Biochemist: The target is bacterial ribosome-recycling factor: MNKVLKEAEEKMKKSVEVVRQEFAKIRTGKATTALLDGIKAEYYGSVLPLNQLANVSVLDVHTLVVQPWDKSALQSIEKAIQSSELGLNPINDGNVLRIPIPPLTEERRKDLVKLCKKFAEDGRVAVRNVRRDSIEHLRKLEKEEHFSEDERKRAENEVQKLTDKYIKLIDELLEHKEKEIMEV

The starting design is a 64-residue minibinder: MTPEQRENKEFMLSALEQTLEASGFGADPEFQRRLRELRAMDDFEEFGRAWVATLEAYFARERQ

How does it sit on the target?

Structural biologist: All the structures and binding changes here are computed, with none measured. The binder lays its first and third helices against the target's strands and loops. From helix 1, Asn8, Phe11, Met12 and Ala15 gather around the target's Trp69. From helix 3, Trp51 and Val52 meet the target's Tyr43, Glu45 and Arg49 lie against its Tyr44, and Leu55 and Phe59 reach its Gln52. Each variant is compared with the parent sequence, meaning the best design so far.

Biochemist: Would tyrosine in place of Glu4 make the binder better or worse?

Structural biologist: Worse, by prediction. Glu4, early in helix 1, forms a salt bridge with the target's Lys71. Tyrosine is uncharged and only grazes that lysine, so the lost charge pairing probably accounts for the drop.

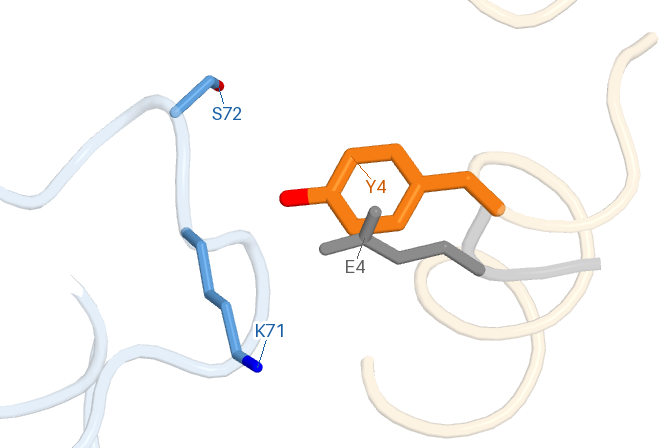
Tyrosine in place of Glu4 near the target's Lys71 and Ser72, with the old side chain gray, the new one orange and target residues blue. These views use one predicted model apiece and draw its polar contacts as dashes; the text goes by what most predictions agree on, which may be fewer bonds.

Biochemist: True or false: methionine in place of both Phe11 and Val52 would favor binding.

Structural biologist: False; it is predicted to disfavor binding strongly. In the parent sequence, Phe11 rests on the target's Trp69, and Val52 on its Tyr43 and Leu48. The variant cannot be placed reliably, so its contacts are unknown. A long methionine might crowd the space valine fills, but either mutation could be responsible.

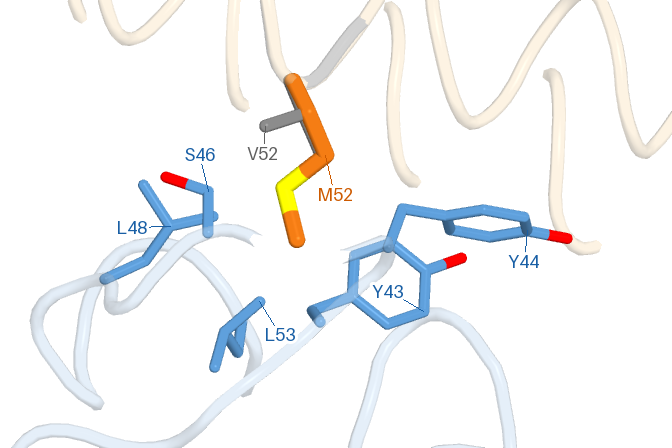
Methionine in place of Val52, overlaid on the earlier design's pose, with the target's Tyr43, Tyr44, Ser46, Leu48 and Leu53.

Biochemist: What happens to affinity with arginine in place of Glu10 and leucine in place of Ala57?

Structural biologist: Predicted affinity rises. Neither position 10 in helix 1 nor position 57 in helix 3 touches the target consistently, before or after, so the contacts don't explain the gain. Both mutations enter the parent sequence, their separate effects unknown.

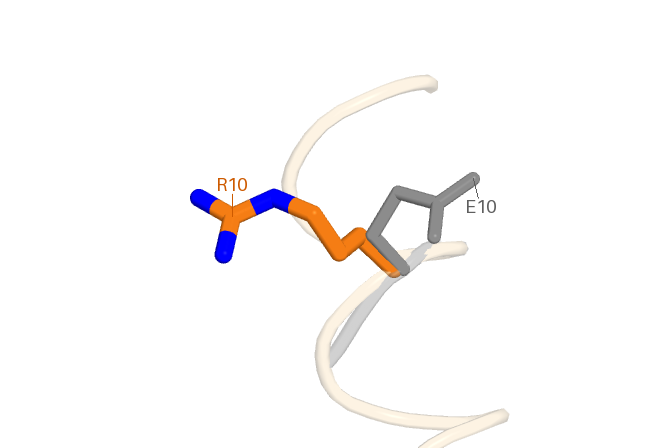
Arginine in place of Glu10, with no target residue near enough to draw.

Biochemist: How would you classify arginine in place of Glu56: enhancing, neutral or detrimental?

Structural biologist: Highly detrimental in the model. Glu56, on helix 3, hydrogen-bonds to Ser46 on a target strand, whereas arginine hardly meets that serine. A carboxylate readily accepts a hydrogen bond from a hydroxyl, and the longer, positive arginine seems unable to stand in.

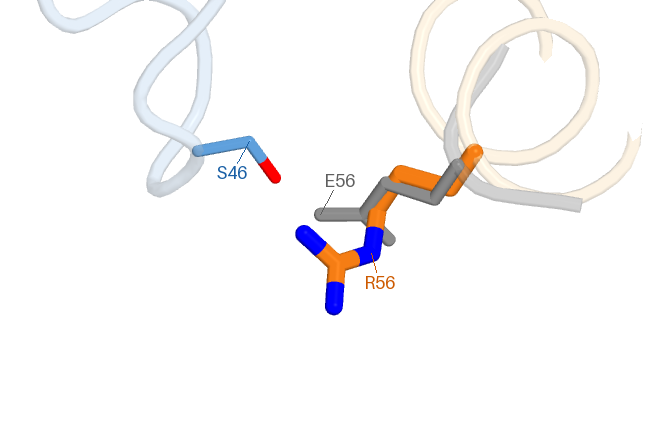
Arginine in place of Glu56, beside the target's Ser46.

Biochemist: In deciding what to keep, should I expect weaker binding with methionine in place of Phe59?

Structural biologist: Yes, it is predicted to be weaker than the parent sequence. Phe59, late in helix 3, lies against the target's Pro49 and Gln52, and methionine keeps only the proline contact. The broad ring probably spans the two better than a narrow, flexible chain.

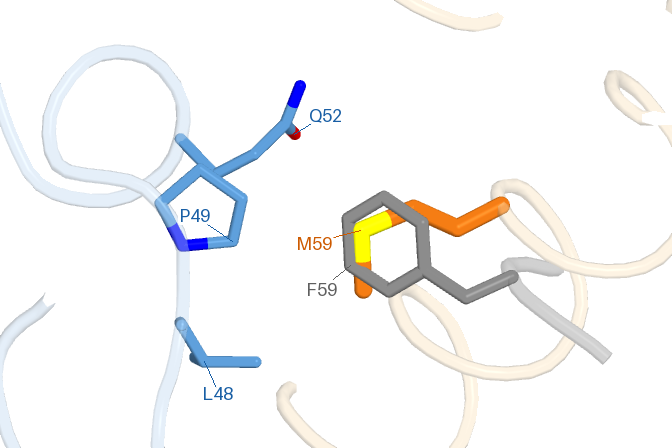
Methionine in place of Phe59, with the target's Leu48, Pro49 and Gln52.

Biochemist: Before I order tyrosine in place of Trp51 together with methionine in place of Phe59, does the pair hurt binding?

Structural biologist: Yes, predicted binding suffers badly. In the parent sequence, Trp51 nestles against the target's Tyr43 and Leu53. Tyrosine trades that for a hydrogen bond to the backbone of the target's Gln52, while methionine again keeps only Pro49. The binder's Asn8 gains a hydrogen bond to the backbone of the target's Trp69 but leaves Asp70. The new bonds apparently cannot repay the lost packing.

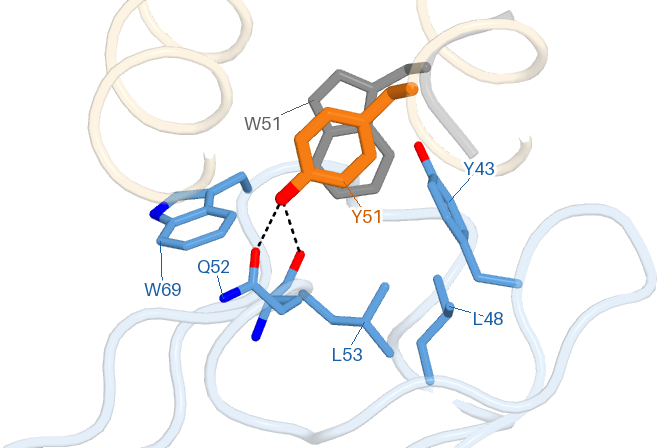
Tyrosine in place of Trp51, among the target's Tyr43, Leu48, Gln52, Leu53 and Trp69.

Biochemist: Would tyrosine in place of Trp51 be better or worse on its own?

Structural biologist: Worse than the parent sequence, though the predicted loss is smaller than the pair's. Tyrosine hydrogen-bonds to both the backbone and side chain of the target's Gln52, but gives up Tyr43 and Leu53. Elsewhere in the binder, Asn8 shifts as before, Val52 and Leu55 pick up the target's Ser46 and Leu48 respectively, and Phe59 loses Gln52. I infer that this site favors a large nonpolar surface over extra hydrogen bonds.

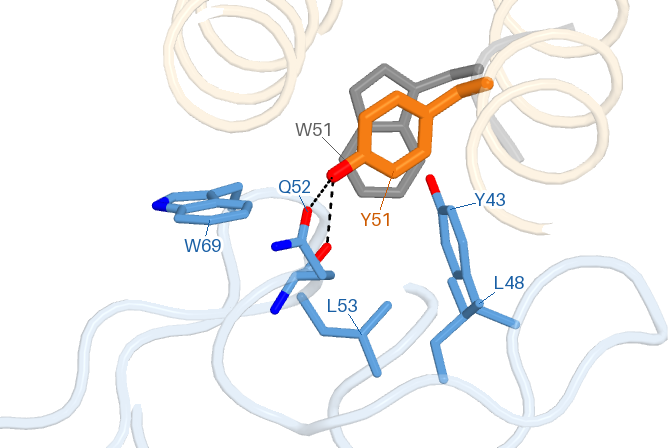
Tyrosine in place of Trp51, with the target's Tyr43, Leu48, Gln52, Leu53 and Trp69.

Biochemist: True or false: tyrosine in place of Trp51 plus valine in place of Leu55 would favor binding.

Structural biologist: False; computed binding weakens. Leu55 touches the target's Gln52, and valine touches its Leu48 as well. Tyrosine bonds to Gln52 and leans on it, yet still lacks tryptophan's contacts, and the binder's Phe59 again loses that glutamine. Valine does not appear to rescue the tyrosine.

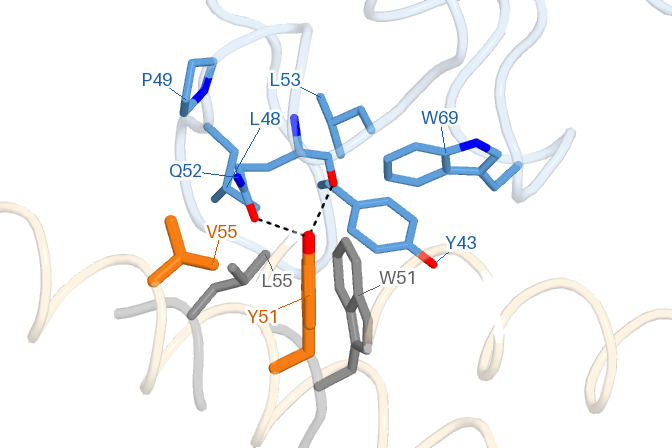
Tyrosine in place of Trp51 and valine in place of Leu55, with the target's Tyr43, Leu48, Pro49, Gln52, Leu53 and Trp69.

Biochemist: What does affinity do with valine in place of Leu55 and arginine in place of Glu56?

Structural biologist: It is predicted to fall steeply. The original residues contact the target's Gln52 and Ser46 respectively, but the variant has no dependable bound arrangement to compare. Arginine alone is very costly and may be explanation enough; valine's share is unclear.

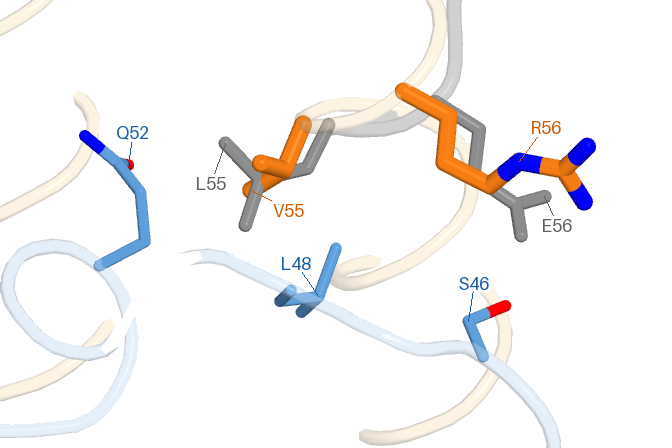
Valine in place of Leu55 and arginine in place of Glu56, with the target's Ser46, Leu48 and Gln52.

Biochemist: Is lysine in place of Phe11, with methionine in place of Phe59, enhancing, neutral or detrimental?

Structural biologist: About neutral in the prediction, so the parent sequence stays. Lysine only brushes the target's Trp69, where phenylalanine rests against it, and methionine holds Pro49 without Gln52. Since that methionine alone is unfavorable, lysine may be offsetting it, though these contacts don't show how.

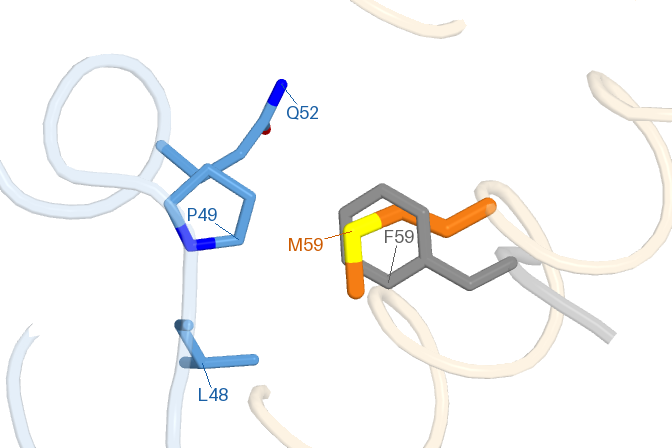
Methionine in place of Phe59, near the target's Leu48, Pro49 and Gln52.

Biochemist: As I sort the candidates, should arginine in place of Glu45 bind worse than the parent sequence?

Structural biologist: Yes, it is expected to bind worse. In this parent sequence, Glu45 both lies against the target's Tyr44 and hydrogen-bonds to it. Arginine keeps the packing without the bond. That loss, or the reversed charge, may explain the decline.

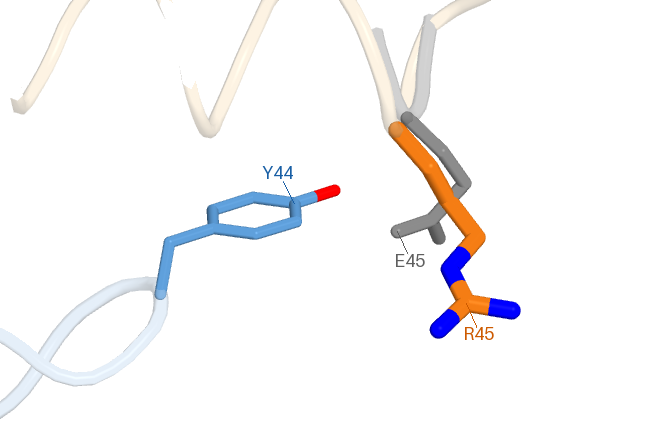
Arginine in place of Glu45, beside the target's Tyr44.

Biochemist: Before glycine in place of Trp51 goes on the order sheet, does it hurt?

Structural biologist: Yes, modelled binding suffers severely. No trustworthy pose emerges, but glycine has no side chain to replace tryptophan's against the target's Tyr43 and Leu53. It probably leaves a cavity and may also loosen helix 3.

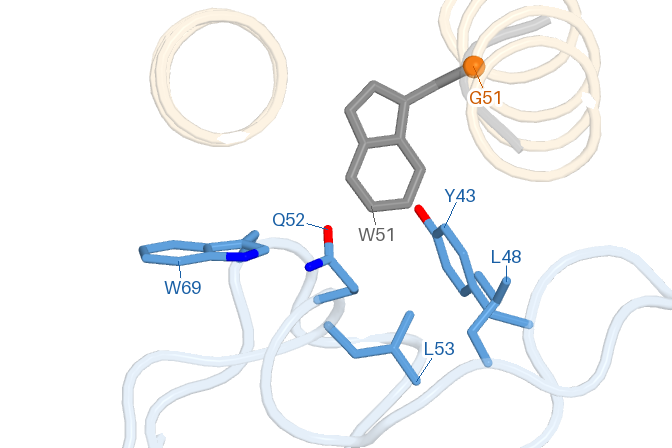
Glycine in place of Trp51, overlaid on the earlier design's pose, with the target's Tyr43, Leu48, Gln52, Leu53 and Trp69.

Biochemist: Would lysine in place of Phe11, by itself, make binding worse or better?

Structural biologist: Better, by prediction, and it joins the parent sequence. Here lysine lies against the target's Trp69, as phenylalanine does. The binder's Leu55 also gains the target's Leu48, while Asn8 loses Asp70. Lysine's hydrocarbon stem can cover an aromatic ring while its charged tip faces water or interacts with the ring, which may suit this spot.

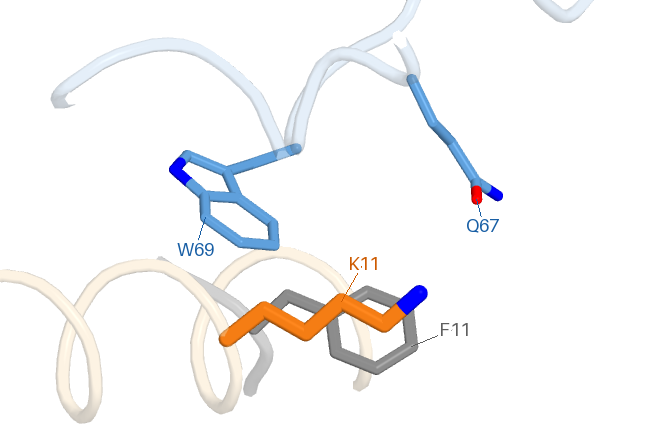
Lysine in place of Phe11, with the target's Gln67 and Trp69.

Biochemist: True or false: alanine in place of Gly48 would favor binding.

Structural biologist: True in the model, so it too is carried forward. Gly48, in helix 3, scarcely reaches the target's Tyr44, whereas alanine touches both Tyr43 and Tyr44. Its methyl group probably fills a small gap by the rings, and alanine also favors a helix more than glycine does.

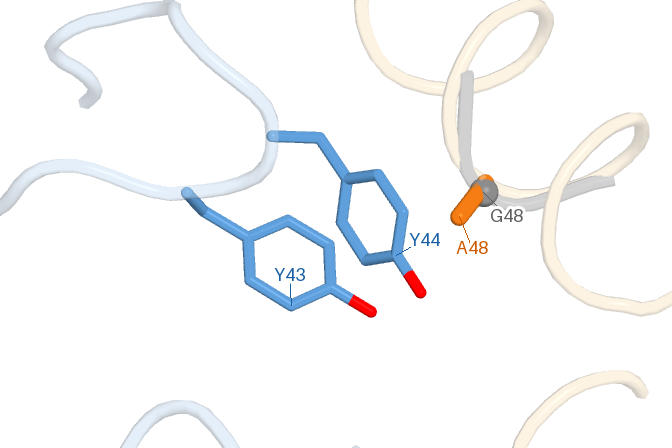
Alanine in place of Gly48, with the target's Tyr43 and Tyr44.

Biochemist: How does affinity respond to arginine in place of Met12 and aspartate in place of Glu45?

Structural biologist: Computed affinity falls. Met12 bridges the target's Tyr43 and Trp69, and arginine keeps only Trp69. Aspartate stays against the target's Tyr44 and adds a hydrogen bond that Glu45 lacks in the current parent sequence. The binder's Asn8 gains a bond to the Trp69 backbone, but Ala15, Thr19 and Trp51 lose the target's Trp69, Gln52 and Leu53 respectively. A charge at position 12 may disturb this nonpolar cluster, although neither mutation is seen alone.

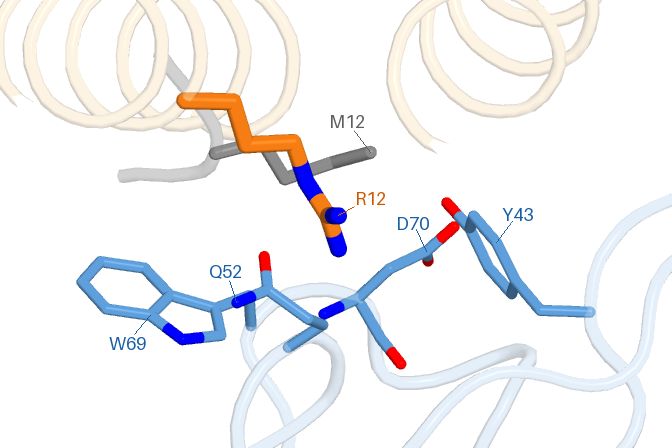
Arginine in place of Met12, with the target's Tyr43, Gln52, Trp69 and Asp70.

Biochemist: Would you call lysine in place of Asn8 enhancing, neutral or detrimental?

Structural biologist: Detrimental, as predicted against the current parent sequence. There, Asn8 touches the target's Trp69 and Asp70. Lysine makes a salt bridge with Asp70 but leaves Trp69, and the charge pair apparently does not make up for that.

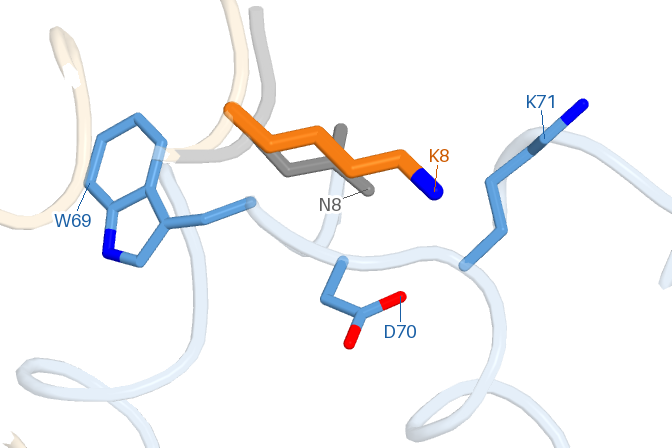
Lysine in place of Asn8, with the target's Trp69, Asp70 and Lys71.

Biochemist: Which design comes out best overall?

Structural biologist: This one: MTPEQRENKRKMLSALEQTLEASGFGADPEFQRRLRELRAMDDFEEFARAWVATLELYFARERQ

It has arginine in place of Glu10, lysine in place of Phe11, alanine in place of Gly48 and leucine in place of Ala57. It is predicted to bind far better than the starting design, with a confidently modelled interface.

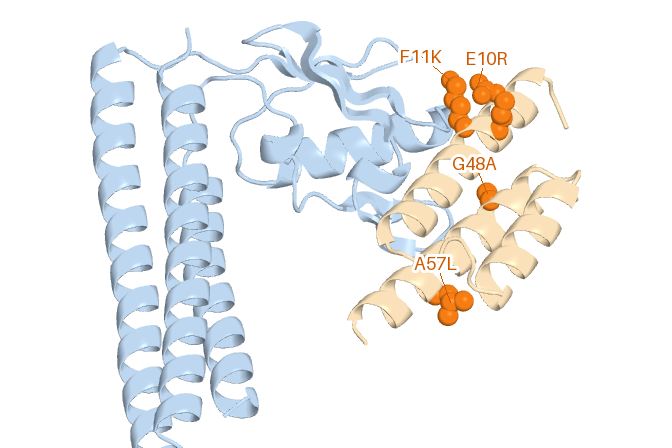
The whole final complex, with the target pale blue, the binder pale orange and side chains that differ from the start as orange spheres.

Biochemist: So what does this target want from a binder?

Structural biologist: The predictions favor close packing around its Tyr43, Tyr44 and Trp69. On the binder, that means a large tryptophan at 51, alanine over glycine at 48, lysine over phenylalanine at 11, and asparagine over lysine at 8. Nonpolar Met12 and Val52 seem worth keeping, though each changes only in a pair. Phe59 supplies a ring across the target's Pro49 and Gln52.

Around that core, they favor binder glutamates at 4, 45 and 56, facing the target's Lys71, Tyr44 and Ser46. The binder's Arg10 and Leu57 help as a pair without lasting contact. The predictions argue against shrinking Trp51, reversing the charge at 45 or 56, and giving up packing on the target's aromatic rings for a new hydrogen bond or salt bridge.